# Editing a nanobody against a pentapeptide repeat protein

The target is a pentapeptide repeat-containing protein from Nostocales.

Target sequence: MRGADLRGSDLRGATLGQSCLEGADLSDADLRGAFLEEIFGNMDLTDANLMGAQVGIRDLRDAILCNTVMPDGSIRNDHC

Starting nanobody, numbered sequentially along its chain: EVQLVESGGGLVQAGGSLRLSCVASGIGANLDIAAWYRQPPGNERDWVATISDVGIGYADSVKGRFTVSRDNAKNTLYLQMNSLEPEDTATYYCWDIEKNIWGQGTLVTVSS

Structure prediction before any mutation:
Amino acid sequence: MRGADLRGSDLRGATLGQSCLEGADLSDADLRGAFLEEIFGNMDLTDANLMGAQVGIRDLRDAILCNTVMPDGSIRNDHC
Amino acid sequence: EVQLVESGGGLVQAGGSLRLSCVASGIGANLDIAAWYRQPPGNERDWVATISDVGIGYADSVKGRFTVSRDNAKNTLYLQMNSLEPEDTATYYCWDIEKNIWGQGTLVTVSS
């Protein structure tokens, strides 16, 4: 199981592919405006900010969403 | 201080086109990571498009009809809107993501 430690990272405007995000810990990450392409697997988005990011809702179905700011600015708390 | 000013909104008939502009001004102004959002009347703000040095993304509802671009020499972000539909009626906002600064918006009204 591959799991990058990206906690608290500044990833604004970055392009991130599925292999970088498989099992990744993105808690507290700033993903505003990021481009998240065809992501799969369990990633931790606790306290992450995805405002303005391109990501499909199906791409997040296995992710941990707790106090997570979604691309439209709304907050998801599915897992807390 | 950096300020963003949108322009180009107006009334247009369905099937028509408009080009919106967002000019960033002030010390340190740029639009390195920037987006367009829109707020339809009586609804919440929706993401439209994002542009940076490494990519461009669009909401599914506008793909193939809208094109975001920028002119770095003029610190200007553009949104070309083609094949407009009444559902595109909204106030359109420019957002400097890096600096977390929003413009005041420009109203687009699409009549049938």

Every structure and binding outcome here comes from computation rather than experiment.

## The CDR3 and CDR2 contacts

Our first step is I97F, in CDR3, where the binder's isoleucine rests against target R32. Predicted affinity falls sharply. The phenylalanine variant has no reliable placement on the target, so we can only infer that the ring is too bulky here.

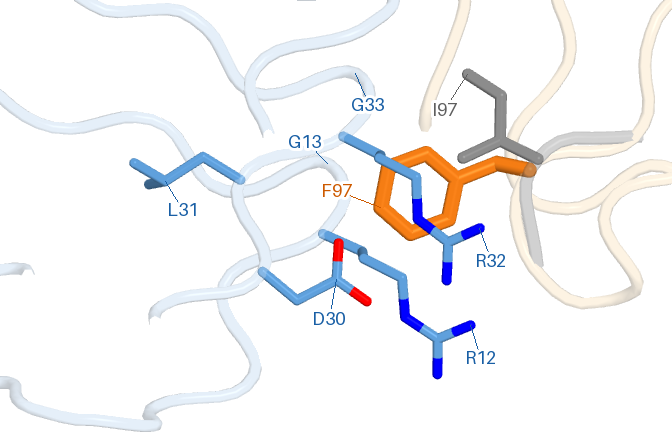
I97F overlaid on the earlier pose near target R12 and R32, with the old side chain gray, the new one orange and target residues blue. These views use one predicted model apiece and draw its polar contacts as dashes; the description keeps to bonds found in a majority of the models.

Keeping the starting design as our template, we try T50M in CDR2. The threonine packs against target G33 and F35 and hydrogen-bonds to the backbone of target G52. The result is a far poorer predicted binder, with no dependable pose. Methionine is longer and has no hydroxyl, and either difference could matter.

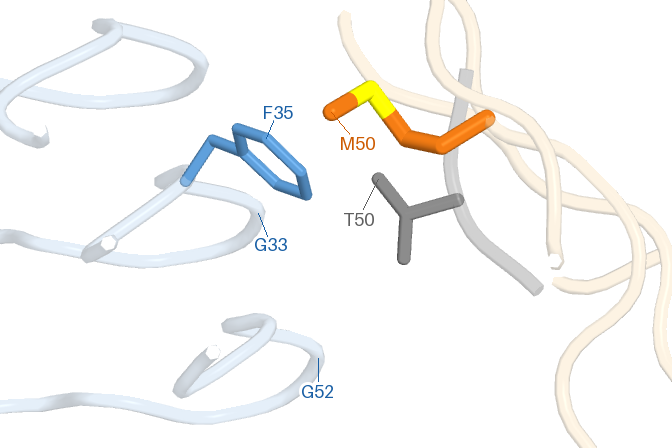
T50M beside target G33, F35 and G52.

Next comes G55L, at a CDR2 glycine that just grazes target F35. The modelled interface deteriorates badly. Its geometry is too uncertain to interpret, but added hydrophobic bulk alone does not appear to help.

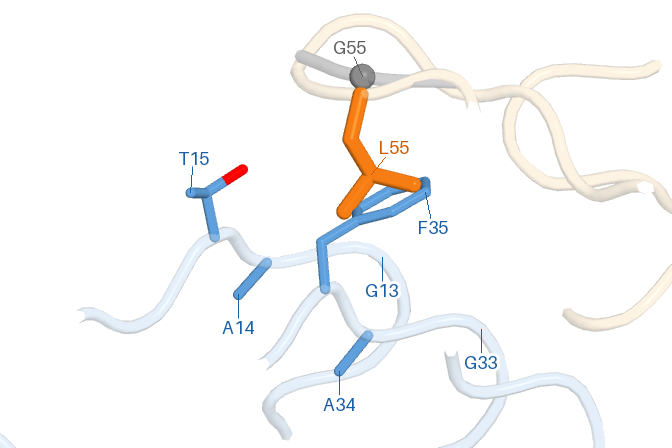
G55L overlaid on the earlier pose near target T15 and F35.

G57F replaces another CDR2 glycine, which lightly brushes target F35 and Q54. This variant is expected to be a much weaker binder. No convincing complex emerges, perhaps because the ring has nowhere to go.

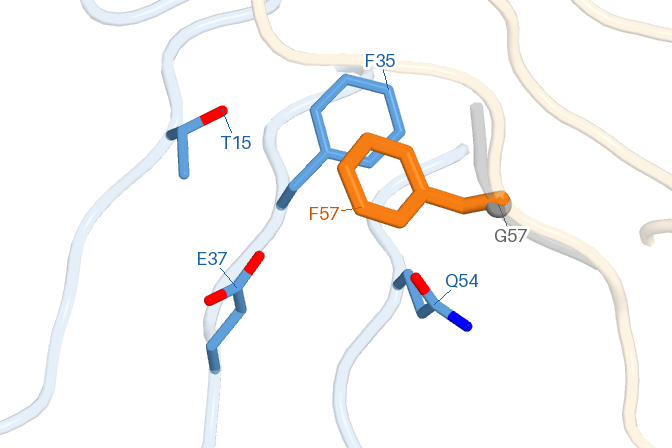
G57F overlaid on the earlier pose near target F35, E37 and Q54.

With G55K we return to the glycine at the edge of target F35. Predicted affinity rises sharply, and this becomes the template. The lysine packs against F35 and forms a salt bridge with target E37, while binder Y37 gains contact with target D72. Lysine probably suits the site because its flexible hydrocarbon stem can lie along the ring and deliver a positive charge to the acid, which leucine cannot do.

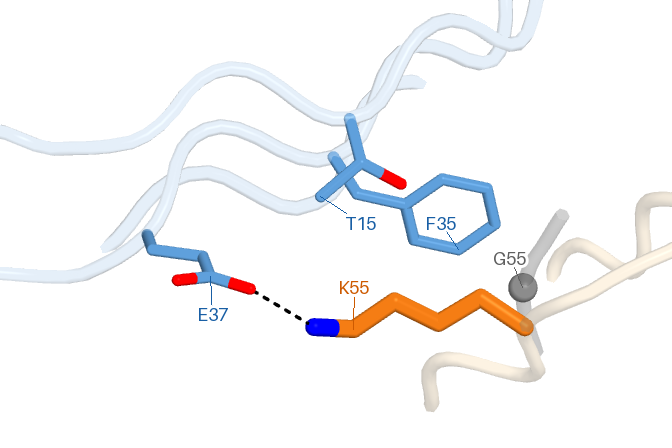
G55K with target T15, F35 and E37.

On that template, G57S puts a small side chain where glycine skims target F35 and Q54. The modelled interface deteriorates severely, leaving no trustworthy pose. Since serine and phenylalanine both fare badly, the position may have no spare room, or may need glycine's backbone freedom.

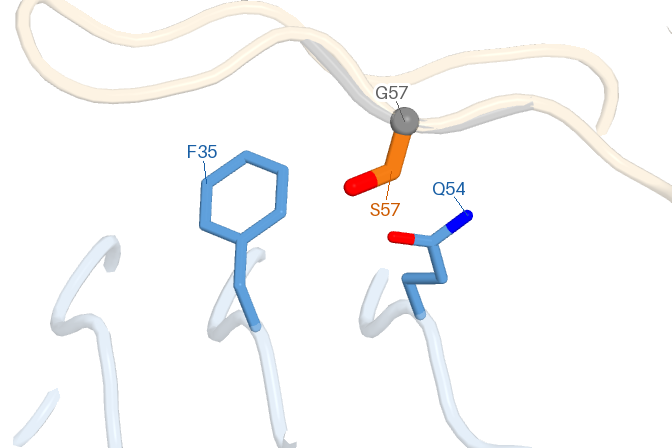
G57S overlaid on the earlier pose near target F35 and Q54.

K55Y exchanges the lysine, which lies on target F35 and pairs with target E37, for an aromatic residue. We get a much poorer predicted binder. Its placement is uncertain, but neutral tyrosine cannot make the salt bridge, a likely part of the cost.

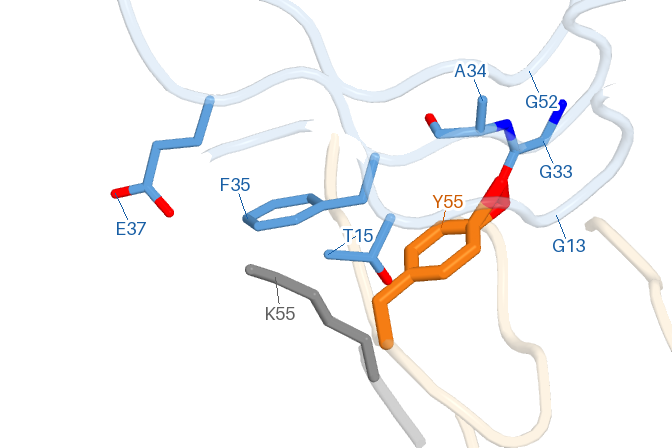
K55Y with target T15, F35 and E37.

## Around target R12, R32 and M51

Back in CDR3, I97W replaces the isoleucine that leans on target R32. Predicted affinity falls a long way, and the binder finds no credible position. Aromatic rings often stack well on arginine, but this site seems unable to accommodate one.

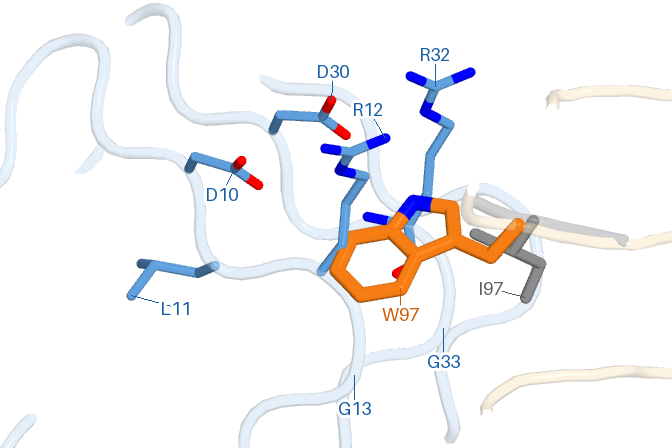
I97W overlaid on the earlier pose near target R12, D30 and R32.

We then revisit I97F at that same R32 contact, now with K55 in the binder. It is expected to be a far weaker binder than the template. The pose is again unreliable, suggesting that the CDR2 salt bridge cannot compensate for a ring here.

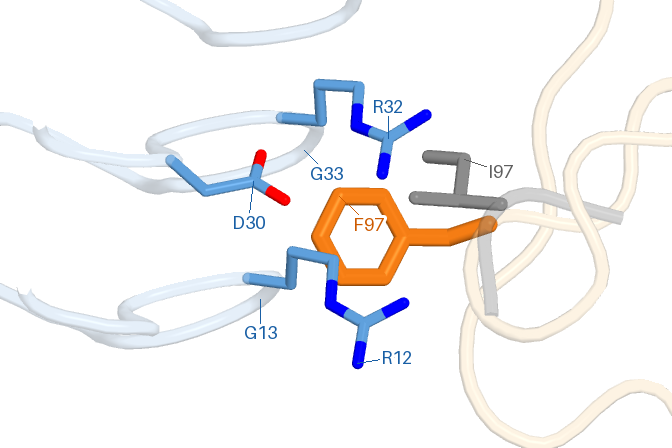
I97F overlaid on the template's pose near target R12, D30 and R32.

The next step, I33T, is in CDR1, where the template's isoleucine packs against target G13. The modelled interface deteriorates. Threonine makes only glancing contact with G13, so the smaller, more polar side chain probably covers this patch less well.

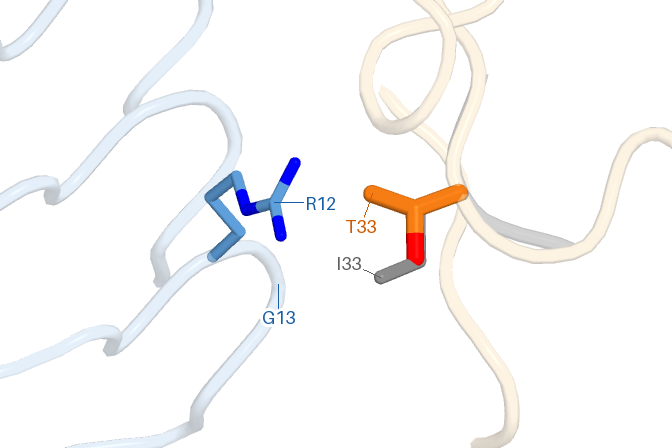
I33T beside target R12 and G13.

N100L alters a CDR3 asparagine that only just reaches target R32. Predicted affinity falls steeply. The variant cannot be placed with confidence, and the asparagine's faint contact does not explain so large a loss.

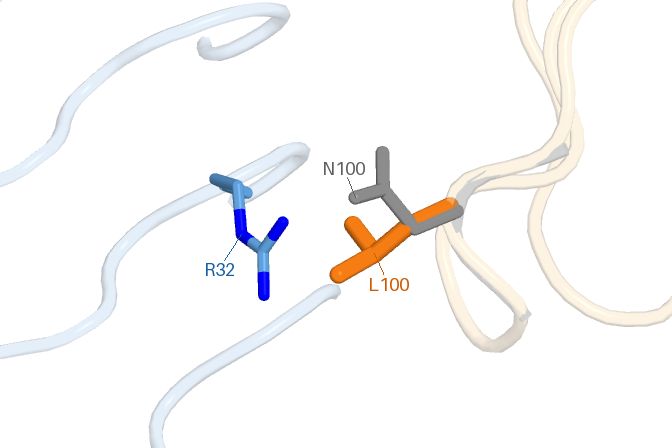
N100L overlaid on the earlier pose near target R32.

W95L, also in CDR3, replaces a tryptophan that spans target R32 and M51. This is a poorer predicted binder. Leucine keeps the M51 contact but loses R32. Binder I97 gains a backbone hydrogen bond to R32, but binder Y37 stops packing on target G52, and binder E98 loses its backbone hydrogen bond to target R12. The broad indole probably both bridges the target side chains and steadies its neighbours.

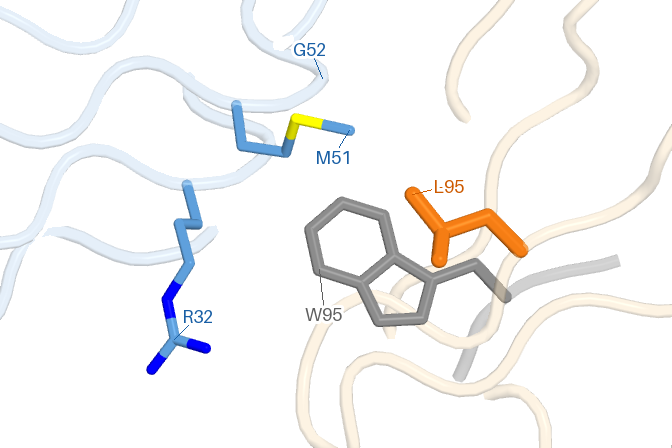
W95L with target R32, M51 and G52.

Now I33L swaps the CDR1 isoleucine on target G13 for its isomer. The modelled interface improves, and we carry the edit forward alongside K55. Leucine packs against both R12 and G13 of the target. It branches farther from the backbone than isoleucine or threonine, which may give it better reach across this patch.

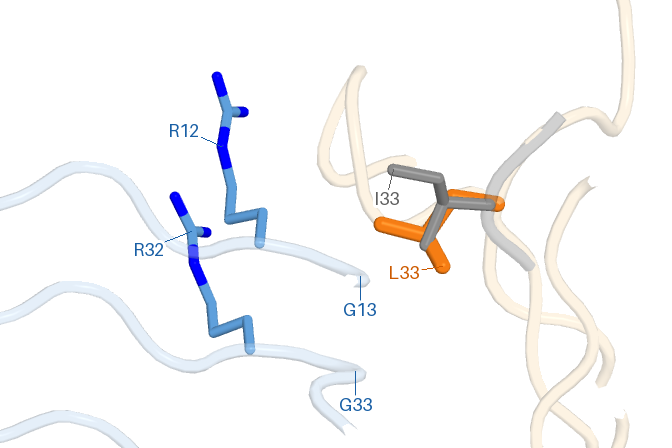
I33L with target R12, G13, R32 and G33.

## The F35 patch and the R12 edge

T50Y replaces the threonine that sits on target G33 and F35 and bonds to the target's G52 backbone. A much weaker binder is expected. There is no dependable pose to inspect. Tyrosine has a hydroxyl too, but at the end of a large ring it probably cannot stand in for threonine's.

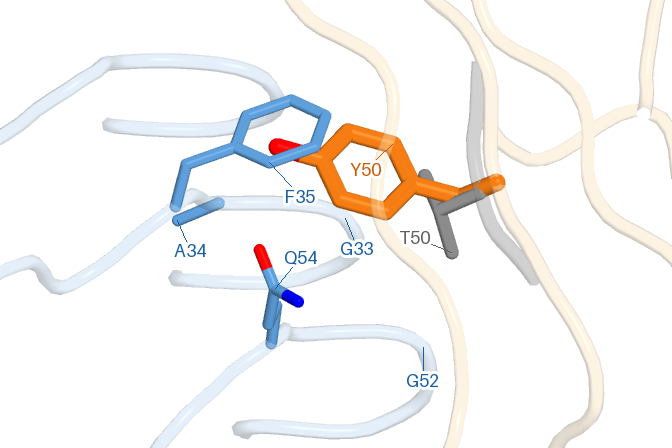
T50Y overlaid on the earlier pose near target G33, F35 and G52.

E98D shortens a CDR3 glutamate that, in the current template, hardly meets target R12. Predicted affinity is essentially unchanged, so the template keeps E98. The aspartate does form a salt bridge with R12. Perhaps that pairing only repays the cost of shedding water from the charges; a new salt bridge need not bring a gain.

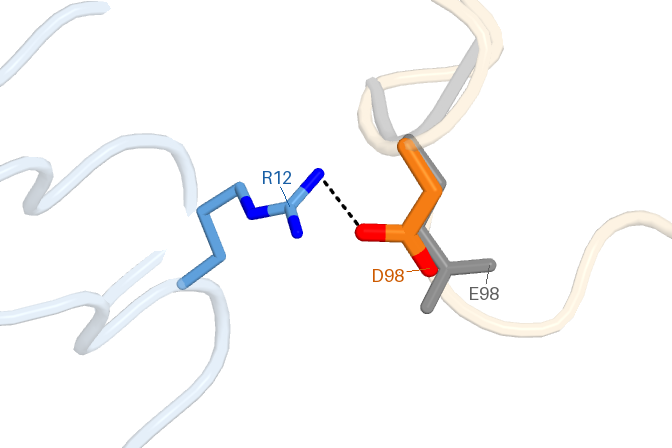
E98D beside target R12.

K55V replaces the lysine that packs on target F35 and E37 and pairs with the latter's charge. The modelled interface deteriorates greatly. Valine still touches F35, but the salt bridge disappears and the binder shifts. Binder L33 leaves target G13 for R32, and binder W47 picks up target F35. Binder Y37 gives up its packing on target M51 and its hydrogen bond to G52, bonding to Q54 instead. Together with leucine and tyrosine, this suggests that position 55 needs lysine's charge and reach to anchor the pose.

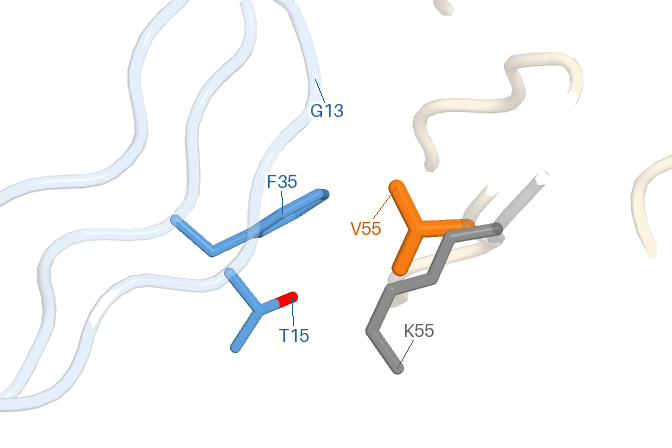
K55V near target G13, T15 and F35, with the old binder overlaid on the new pose.

T50F again changes the threonine nestled against target G33, F35 and G52. It gives a far poorer predicted binder, with no reliable arrangement on the target. Methionine, tyrosine and phenylalanine are all larger than threonine and lack a hydroxyl close to the backbone, so we cannot separate crowding from a lost hydrogen bond.

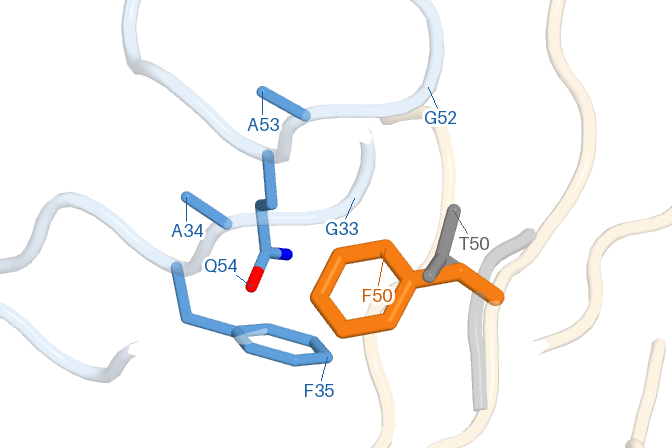
T50F overlaid on the earlier pose near target G33, F35 and G52.

## What this target wants

The best design carries G55K and I33L. It has a confidently modelled interface and is expected to be a much stronger binder than the start.

Final sequence: EVQLVESGGGLVQAGGSLRLSCVASGIGANLDLAAWYRQPPGNERDWVATISDVKIGYADSVKGRFTVSRDNAKNTLYLQMNSLEPEDTATYYCWDIEKNIWGQGTLVTVSS

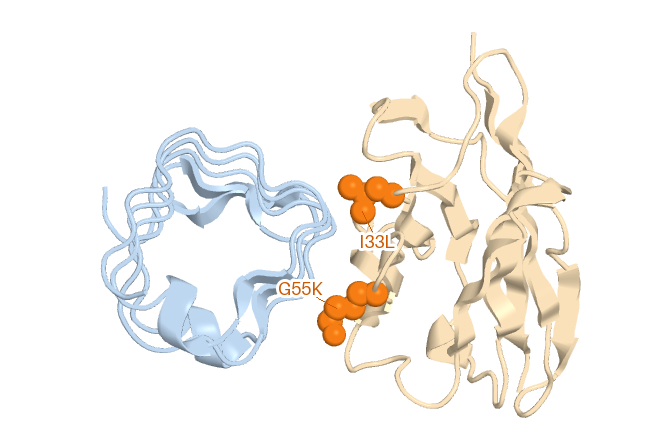
The final complex, with the target pale blue, the binder pale orange and the side chains changed from the start as orange spheres.

The predictions favor a long, positive side chain at binder position 55, lying across target F35 and pairing with E37. At binder position 33, they favor leucine over target R12 and G13. They also favor keeping the small, hydroxyl-bearing T50 against the target's G33, F35 and G52, the broad W95 across its R32 and M51, and the aliphatic I97 on its R32.

The framework contributes too. Binder Y37 and W47 hydrogen-bond to the backbone of target G52, while binder Y37 and W102 pack on target M51. In CDR2, S52 touches target F35 and the backbone of Y58 bonds to target Q54. Binder D46 sits near the like charge of target D72. None of these binder residues is edited, so their preferences remain untested.

In the binder, the predictions argue against larger side chains at 50, aromatics at 97, hydrophobic replacements at 55, and shrinking 33 or 95. They also favor leaving G57 and N100 alone, even though both make little contact with the target.